A minibinder against a GGDEF-like protein from Simplicispira metamorpha

The target is a diguanylate cyclase (GGDEF)-like protein, or possibly one domain of it: MLFCDVDRFKSINDTYGHAAGDEALRALANRIRACVGSNDVCARMGGDELLVILGGIHAVEDARQIEEKIRQAAERPIPVGHAEVNTSLSIGVALVEQGEEFDQVMARADTAMYEAKKNGRNMLVLVE

The starting design is a minibinder of 63 residues: SSREYSRAIAKILFRFSQKIREKGIPAGPAFFDDKEDLMRFADRYAKVDPELADQLKEVLRNQ

A model of the two together, with the target as the first chain:
């Protein structure tokens, strides 16, 4: 499970307006969808938060390759009208254990995402 | 709040993904920013878990 926060999203809205912020978020979501496969689920968690559930992941190494692909795709400039928006994702990663409930996994992923934000943003933190 | 709404949806989607994975059925990638996309997802996978599908639709209607 990946829990993603769009870095400095309020600043995007303040600078370019809420319509541009929504367009940027939609573009980020499309980039994430391009990085994931047919067994994966993507959902918007709130205004600037995204959830990705990777269904085919069996090892930490496989998760890291996909997560880094997502991070790199997000830091590419986003065309919005005649401007380019520059942002990134702070990504918290938790591997789902069998029988683990959503709230347990989310708490671990949320903690990891907070560490990514605290340590400079535009990074992923994985908690096993 | 909108955060609580989104978390409720994510929780239901998490449970759906676990059941779909257990059955070996591809879920297909989707970004759920649209009620209609989530309604279509619930209908598509209702046979996997009709109760989860109904829960998702109820959450969508309450917002």

The binder's first helix lies across a largely hydrophobic target surface that includes Met45 and Ile53 on strands and Phe102 and Val105 on a helix. The loop that follows runs past the target's Ser38 and along its strand from Val41 to Arg44. All structures and outcomes here come from computation, and no affinity has been measured.

The first candidate is F31H, in the binder's loop, where Phe31 rests against the target's Ala29, Arg44 and Leu50. Applied to the starting design, it is predicted to be about binding-neutral. Histidine lies against the target's Arg33 and Cys42 instead, and new contacts from the binder's helix may offset those lost. The starting design remains the running best.

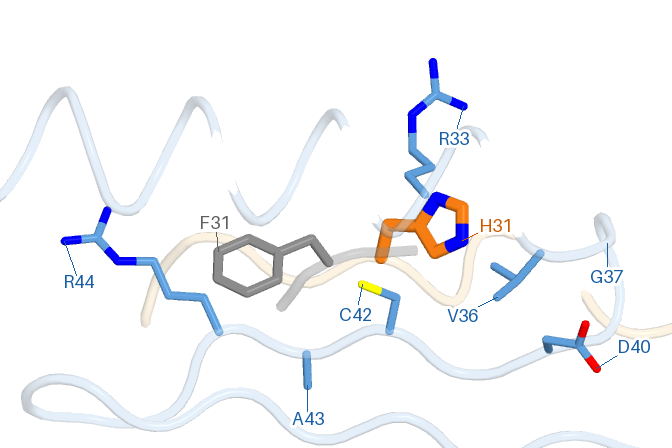
F31H near the target's Arg33, Cys42 and Arg44, with the old side chain gray, the new one orange and target residues blue. The close-ups each come from a single predicted structure, whose polar contacts are dashed; the description keeps to bonds found in a majority of the models.

Next is R7Y+A30D. The binder's helical Arg7 only grazes the target's Met45, Phe102 and Met106, while its loop residue Ala30 makes a backbone hydrogen bond to the target's Cys42. Predicted binding, given this pair, rises, and it becomes the running best. Tyr7 covers all three of those hydrophobic residues and hydrogen-bonds to the target's Asp103, whereas Asp30 makes little contact. An aromatic ring with a polar tip plausibly suits this patch, though neither substitution is tested alone.

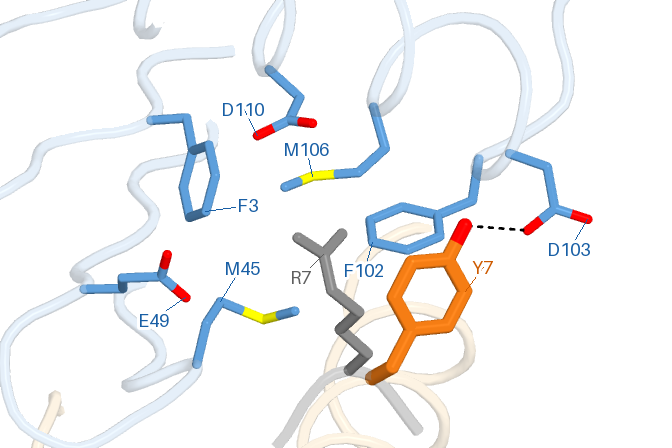
R7Y with the target's Met45, Phe102, Asp103 and Met106.

F14H+S17D alters the middle of the binder's helix. Phe14 sits among the target's Met1, Ile53, Val96, Phe102 and Val105, and Ser17 brushes its Val41 and Ile53. Under this pair, predicted affinity moves sharply downward, and the candidate is dropped. No reliable bound arrangement emerges, perhaps because polar groups now face a greasy surface that cannot replace their water.

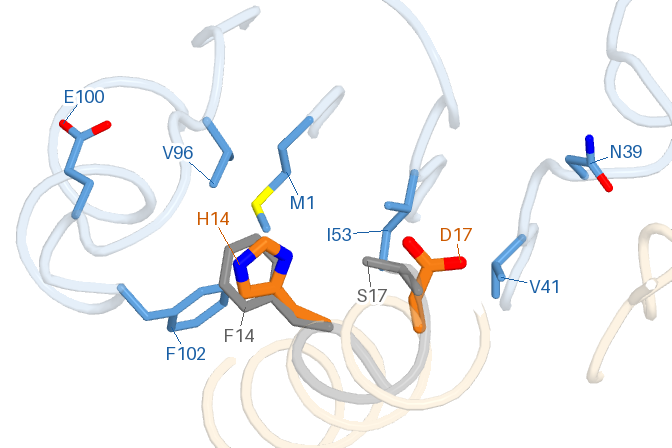
F14H+S17D with the target's Val41, Ile53, Val96 and Phe102.

Y7R+F14L takes Tyr7 off the target's Phe102 and Met106 patch and replaces Phe14 in its hydrophobic cluster. Applied to the running best, it disfavors binding in the prediction and is not kept. The binder shifts, Arg7 pairs with the target's Asp110, and Leu14 retains most of the cluster but misses Val105. Losing either ring could account for the decline.

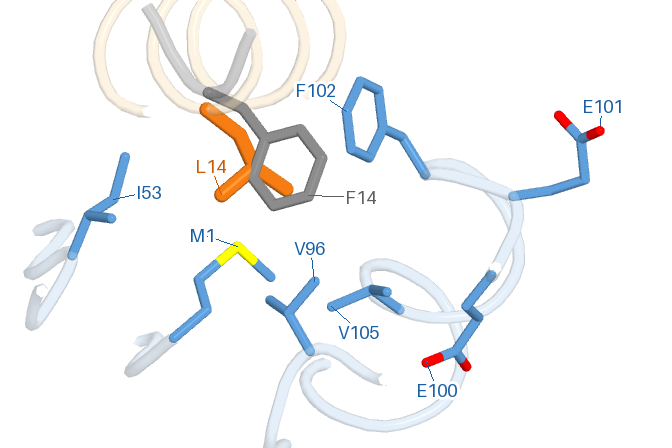
F14L with the target's Met1, Ile53, Val96, Phe102 and Val105.

R3Q+L13I+A27Y+F31E spans helix and loop. Arg3 forms a salt bridge with the target's Glu49, Leu13 contacts its Val41, and Ala27 skims its Ser38. Phe31 now occupies a pocket lined by the target's Ala29, Ile32, Cys42, Ala43, Leu50 and Val52. Modelled binding, given these four, drops steeply, and they are discarded. The complex cannot be placed with confidence. A carboxylate in that pocket is a reasonable suspect, but the other substitutions may contribute.

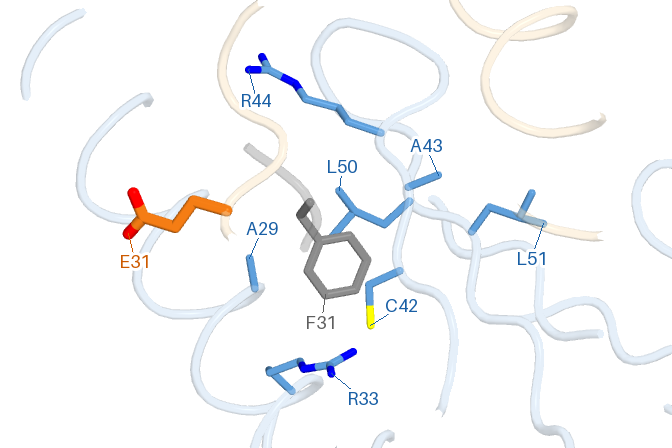
F31E, laid onto the earlier design's pose, with the target's Ala29, Cys42, Ala43 and Leu50.

S6G+A27P+P29D+F32L falls mostly in the loop. Ser6 lies on the target's Met45, Ala27 is at the edge of its Ser38, and Pro29 touches its Val41 and bonds to its Cys42 backbone. Phe32 contacts the target's Leu25, Arg26, Ala29 and Arg44. Under this set, computed affinity moves upward, giving a new running best.

Gly6 hardly reaches the target's Met45, Pro27 settles on its Asn39 and Val41, and the Asp29 backbone bonds to its Arg33. Leu32 lies on the target's Ala43 and makes backbone hydrogen bonds with its Cys42 and Arg44. The loop seems to pair better with the strand, although the credit belongs to the set as a whole.

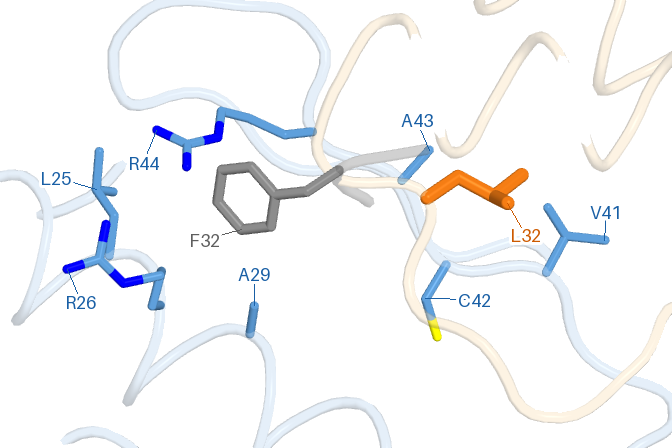
F32L with the target's Arg26, Cys42, Ala43 and Arg44.

G6S+F31A restores serine where Gly6 just reaches the target's Met45, and trims Phe31, which spans the pocket from the target's Ala29 to Leu50. Applied to the running best, it is predicted to disfavor binding strongly and is set aside. Ser6 regains the methionine, but Ala31 merely grazes the target's Arg33. Since earlier designs accommodated serine, the emptied pocket is the likelier cause.

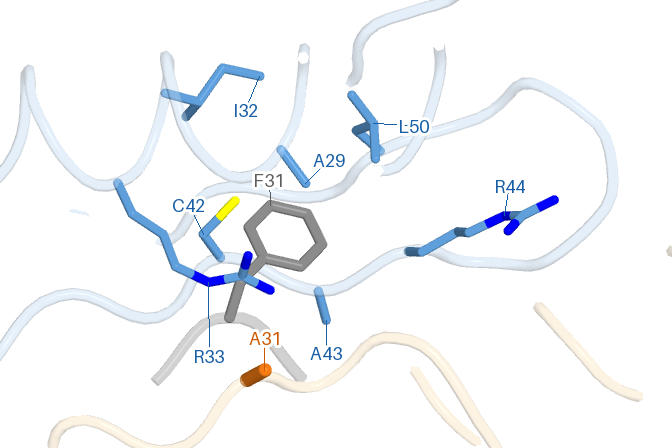
F31A with the target's Ala29, Ile32, Arg33 and Leu50.

K11R changes a helical lysine that lies on the target's Phe102 and forms a salt bridge with its Asp103. Expected binding, given K11R, rises, and the substitution is carried forward. Arginine keeps both interactions, while the binder's Tyr7 moves toward the target's Met45 and loses its hydrogen bond. The flat guanidinium may fit better between ring and carboxylate, but the contacts alone do not explain the gain.

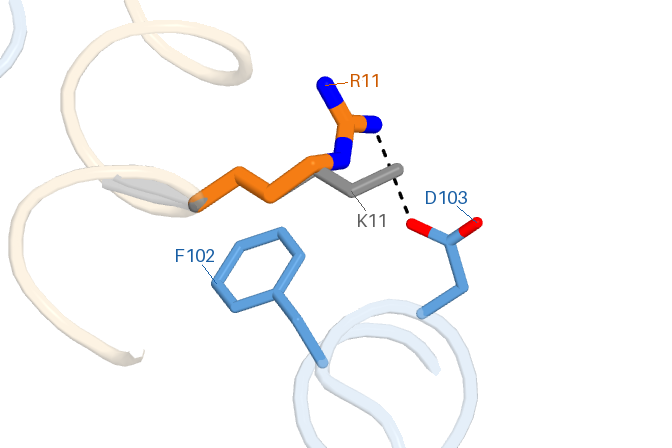
K11R with the target's Phe102 and Asp103.

P27T replaces the loop proline resting on the target's Asn39 and Val41. Under P27T, predicted affinity moves downward, so proline stays. Threonine hydrogen-bonds with the target's Ser38 and Asn39, yet the binder's Pro26 leaves that serine and its Arg21 trades the target's Asn39 for Gly55. Proline's rigidity and packing may be worth more here than added hydrogen bonds.

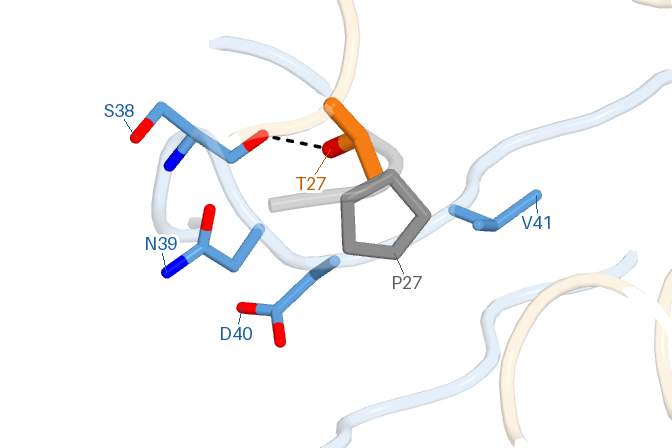
P27T with the target's Ser38, Asn39 and Val41.

R21Q+F31H changes both Phe31, in its pocket, and Arg21, a helical residue that bonds to the backbone of the target's Asn39 and Ile53 and lies on its Gly55. Applied to the running best, the pair heavily disfavors modelled binding and is rejected. The binder shifts, Gln21 finds no lasting partner, and His31 touches only the target's Arg33. Histidine was tolerated before the loop was remodelled, so either the arginine matters more or the pocket has become less forgiving.

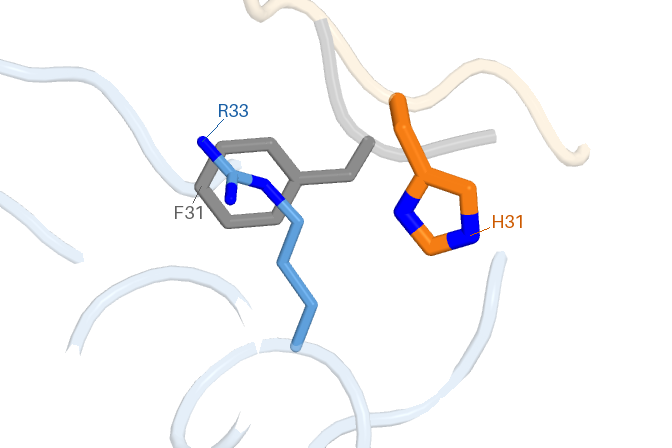
F31H beside the target's Arg33, with the old binder laid onto the new pose.

R3E reverses the charge near the start of the binder's helix, where Arg3 forms salt bridges with the target's Glu49 and Asp110. Computed binding, given R3E, rises, and this becomes the running best. Glu3 has no stable target contact, but the binder's Tyr7 returns to the target's Phe102 and Asp103. Exposed salt bridges often contribute little, and releasing these may let the helix seat better. Glutamate also suits a helix's amino terminus.

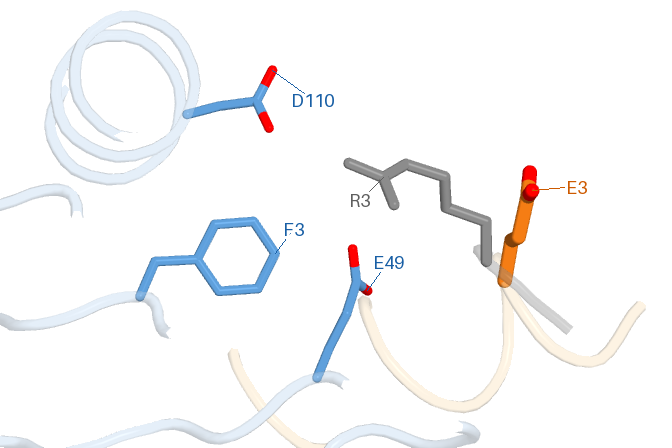
R3E with the target's Glu49 and Asp110.

R21Q now comes alone, removing the arginine that bonds to the target's Asn39 backbone and lies on its Gly55. Under R21Q, expected affinity moves far downward, and arginine is retained. Glutamine still touches the glycine but loses the hydrogen bond, and the binder's Gly28 loses its backbone bond to the target's Ser38. Arginine's reach and hydrogen-bond donors probably help secure the neighboring loop. This substitution could by itself explain the earlier result with F31H.

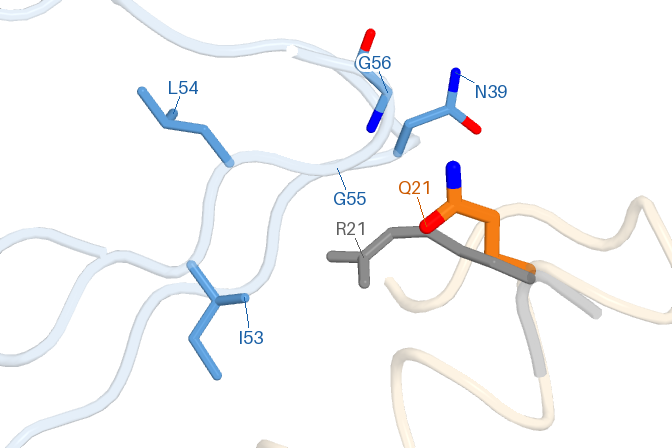
R21Q with the target's Asn39, Ile53 and Gly55.

In Q18E+L32T, the helical Gln18 has only a glancing contact with the target's Val96, while Leu32 pairs with its Cys42 and Arg44 backbone and covers its Ala43. Applied to the running best, this is predicted to disfavor binding severely and goes no further. No dependable complex is found. Threonine may offer too little hydrophobic surface, or the new charge may be unwelcome near the valine.

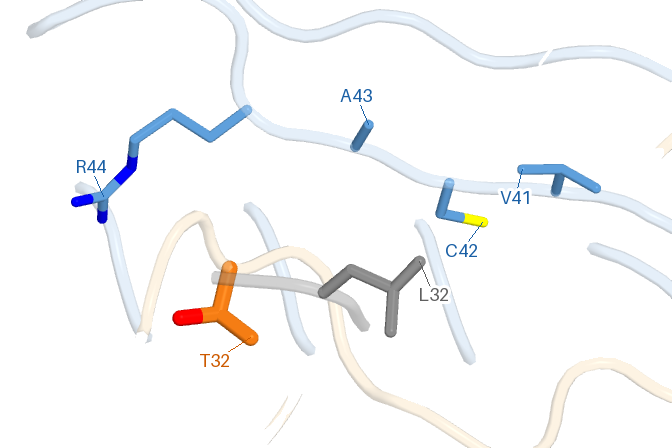
L32T with the target's Cys42, Ala43 and Arg44.

F14V+S17D shrinks Phe14, currently against the target's Val96, Phe102 and Val105, and charges Ser17, on the fringe of its Val41 and Ile53. Predicted binding, given the pair, drops a long way, and neither is kept. Val14 reaches only the target's Ile53 and Phe102, and Asp17 presses on its Val41 and Ile53. An underfilled cluster and an acid against hydrocarbon could both be costly.

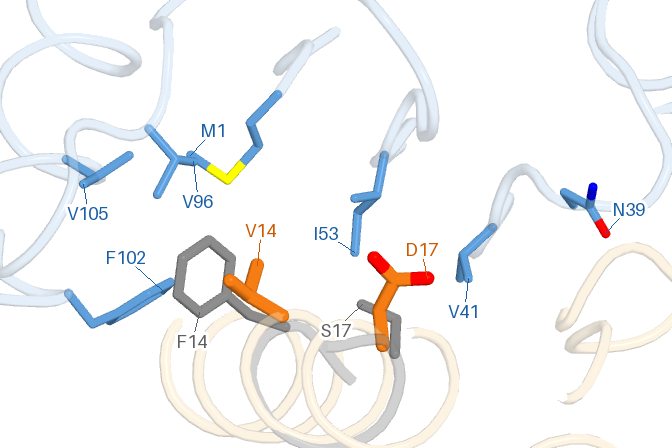
F14V+S17D with the target's Val41, Ile53, Val96 and Phe102.

R11N+S17I+P26A+F31L changes Arg11 at the target's Phe102 and Asp103, Ser17 near its Val41 and Ile53, Pro26 on its Ser38, and Phe31 in the pocket. Under these substitutions, modelled affinity moves downward, leaving the running best unchanged. Ile17 packs against both nearby residues and Ala26 keeps its contact. However, Asn11 lacks the salt bridge and Leu31 no longer reaches the target's Ile32 or Leu50, losses that may outweigh the added packing.

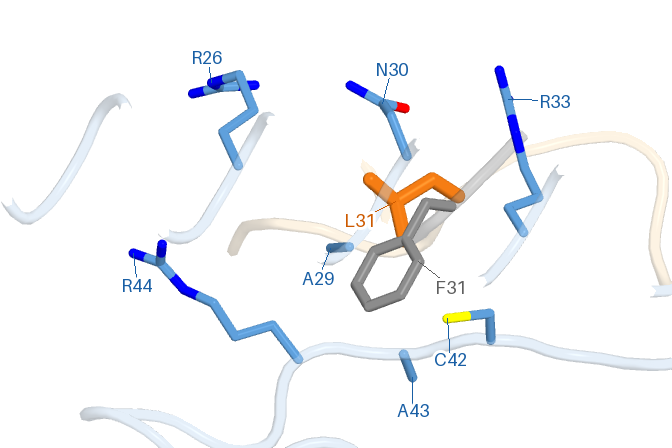
F31L with the target's Ala29, Asn30, Arg33 and Cys42.

G6W puts a large ring where glycine scarcely meets the target's Met45. Applied to the running best, it greatly disfavors computed binding and is discarded. Tryptophan contacts the target's Met45 and Gly46, but the binder's Ala10 loses the methionine. The bulk may disturb the helix's seating at a spot that accepts glycine or serine.

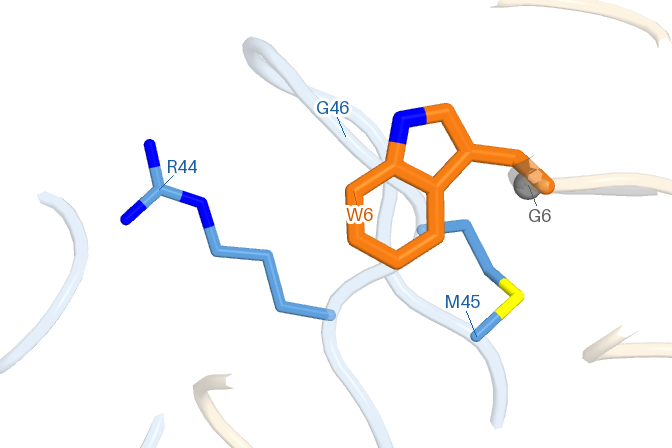
G6W with the target's Arg44, Met45 and Gly46.

F31D replaces the ring enclosed by the target's Ala29, Ile32, Cys42, Ala43, Arg44 and Leu50. Expected binding, given F31D, drops sharply, so phenylalanine stays. There is no convincing bound structure. This lone substitution suggests that a short, charged side chain cannot serve in the pocket, even with target arginines nearby.

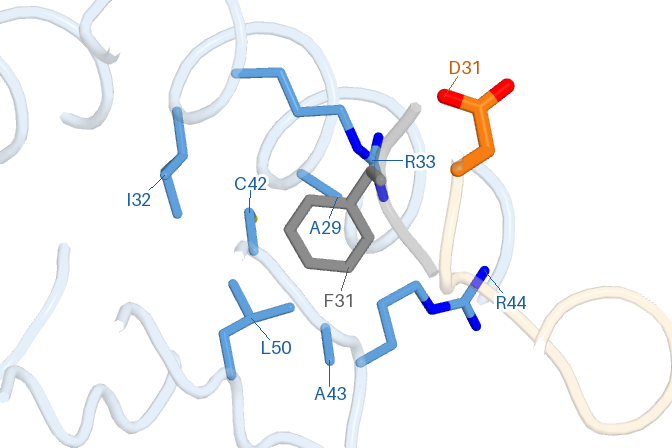
F31D with the target's Ile32, Arg33, Arg44 and Leu50.

R21I+F31N removes both that ring and the arginine bonded to the target's Asn39 backbone. Under this pair, predicted affinity moves steeply downward, and it is dropped. The binder's position is again uncertain. Isoleucine has no side-chain hydrogen-bond donor and asparagine is small and polar, so either could be responsible.

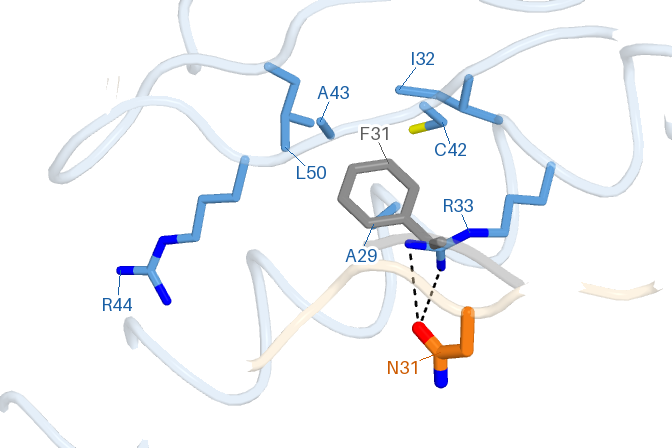
F31N with the target's Ala29, Ile32, Cys42 and Leu50.

R15E+L38F changes Arg15, which grazes the target's Glu101, and Leu38, on the binder's second helix with no consistent target contact. Applied to the running best, it favors binding in the prediction and is adopted. Glu15 stays clear of the target, while Phe38 reaches its Ala43. The binder's Tyr5 and Leu13 also gain contacts with the target's Met45 and Leu51, respectively. A wider hydrophobic footprint is a plausible reason, though the two substitutions are not separated.

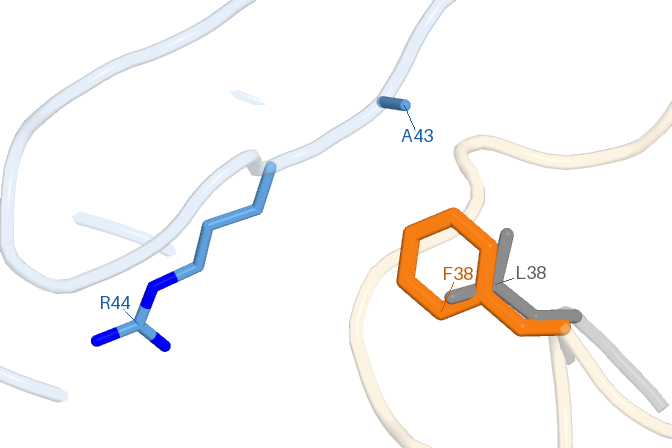
L38F with the target's Ala43 and Arg44.

The best design overall combines R3E+S6G+R7Y+K11R+R15E+A27P+P29D+A30D+F32L+L38F. Its interface is modelled with confidence, and it is predicted to bind far better than the starting design.

Its sequence is: SSEEYGYAIARILFEFSQKIREKGIPPGDDFLDDKEDFMRFADRYAKVDPELADQLKEVLRNQ

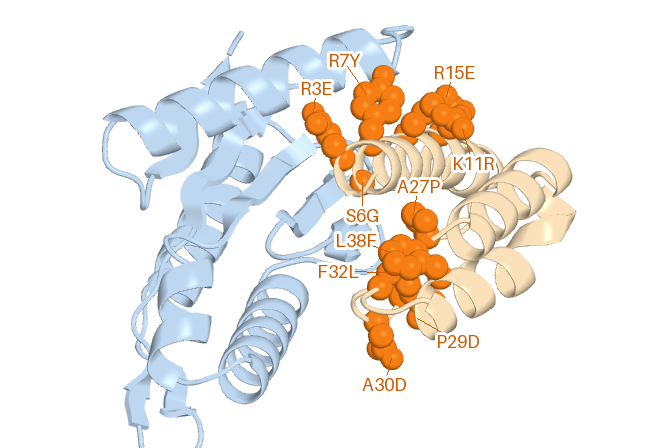
The final complex, with the target pale blue, the binder pale orange and side chains that differ from the start as orange spheres.

The predictions favor a binder that fills two hydrophobic sites on this target, with Phe14 against the target's Val96, Phe102 and Val105, and Phe31 in the pocket around its Ala29, Ile32 and Leu50. On the binder's helix, they favor Tyr7 and Arg11 beside the target's Phe102 and Asp103, and Arg21 reaching its Asn39 backbone. The loop fares best with Pro27 on the target's Val41 and Leu32 paired along its Cys42 to Arg44 strand, with the binder's Phe38 alongside. Support for Phe14, Tyr7, Leu32 and Phe38 comes only from combined substitutions.

The predictions argue against bulk at binder position 6, glutamine at 21 and a small or acidic residue at 31. Less directly, they argue against smaller or polar residues at 14 and aspartate at 17. The salt bridges from binder position 3 appear dispensable, and extra contacts do not seem to pay when they unsettle the helix or loop.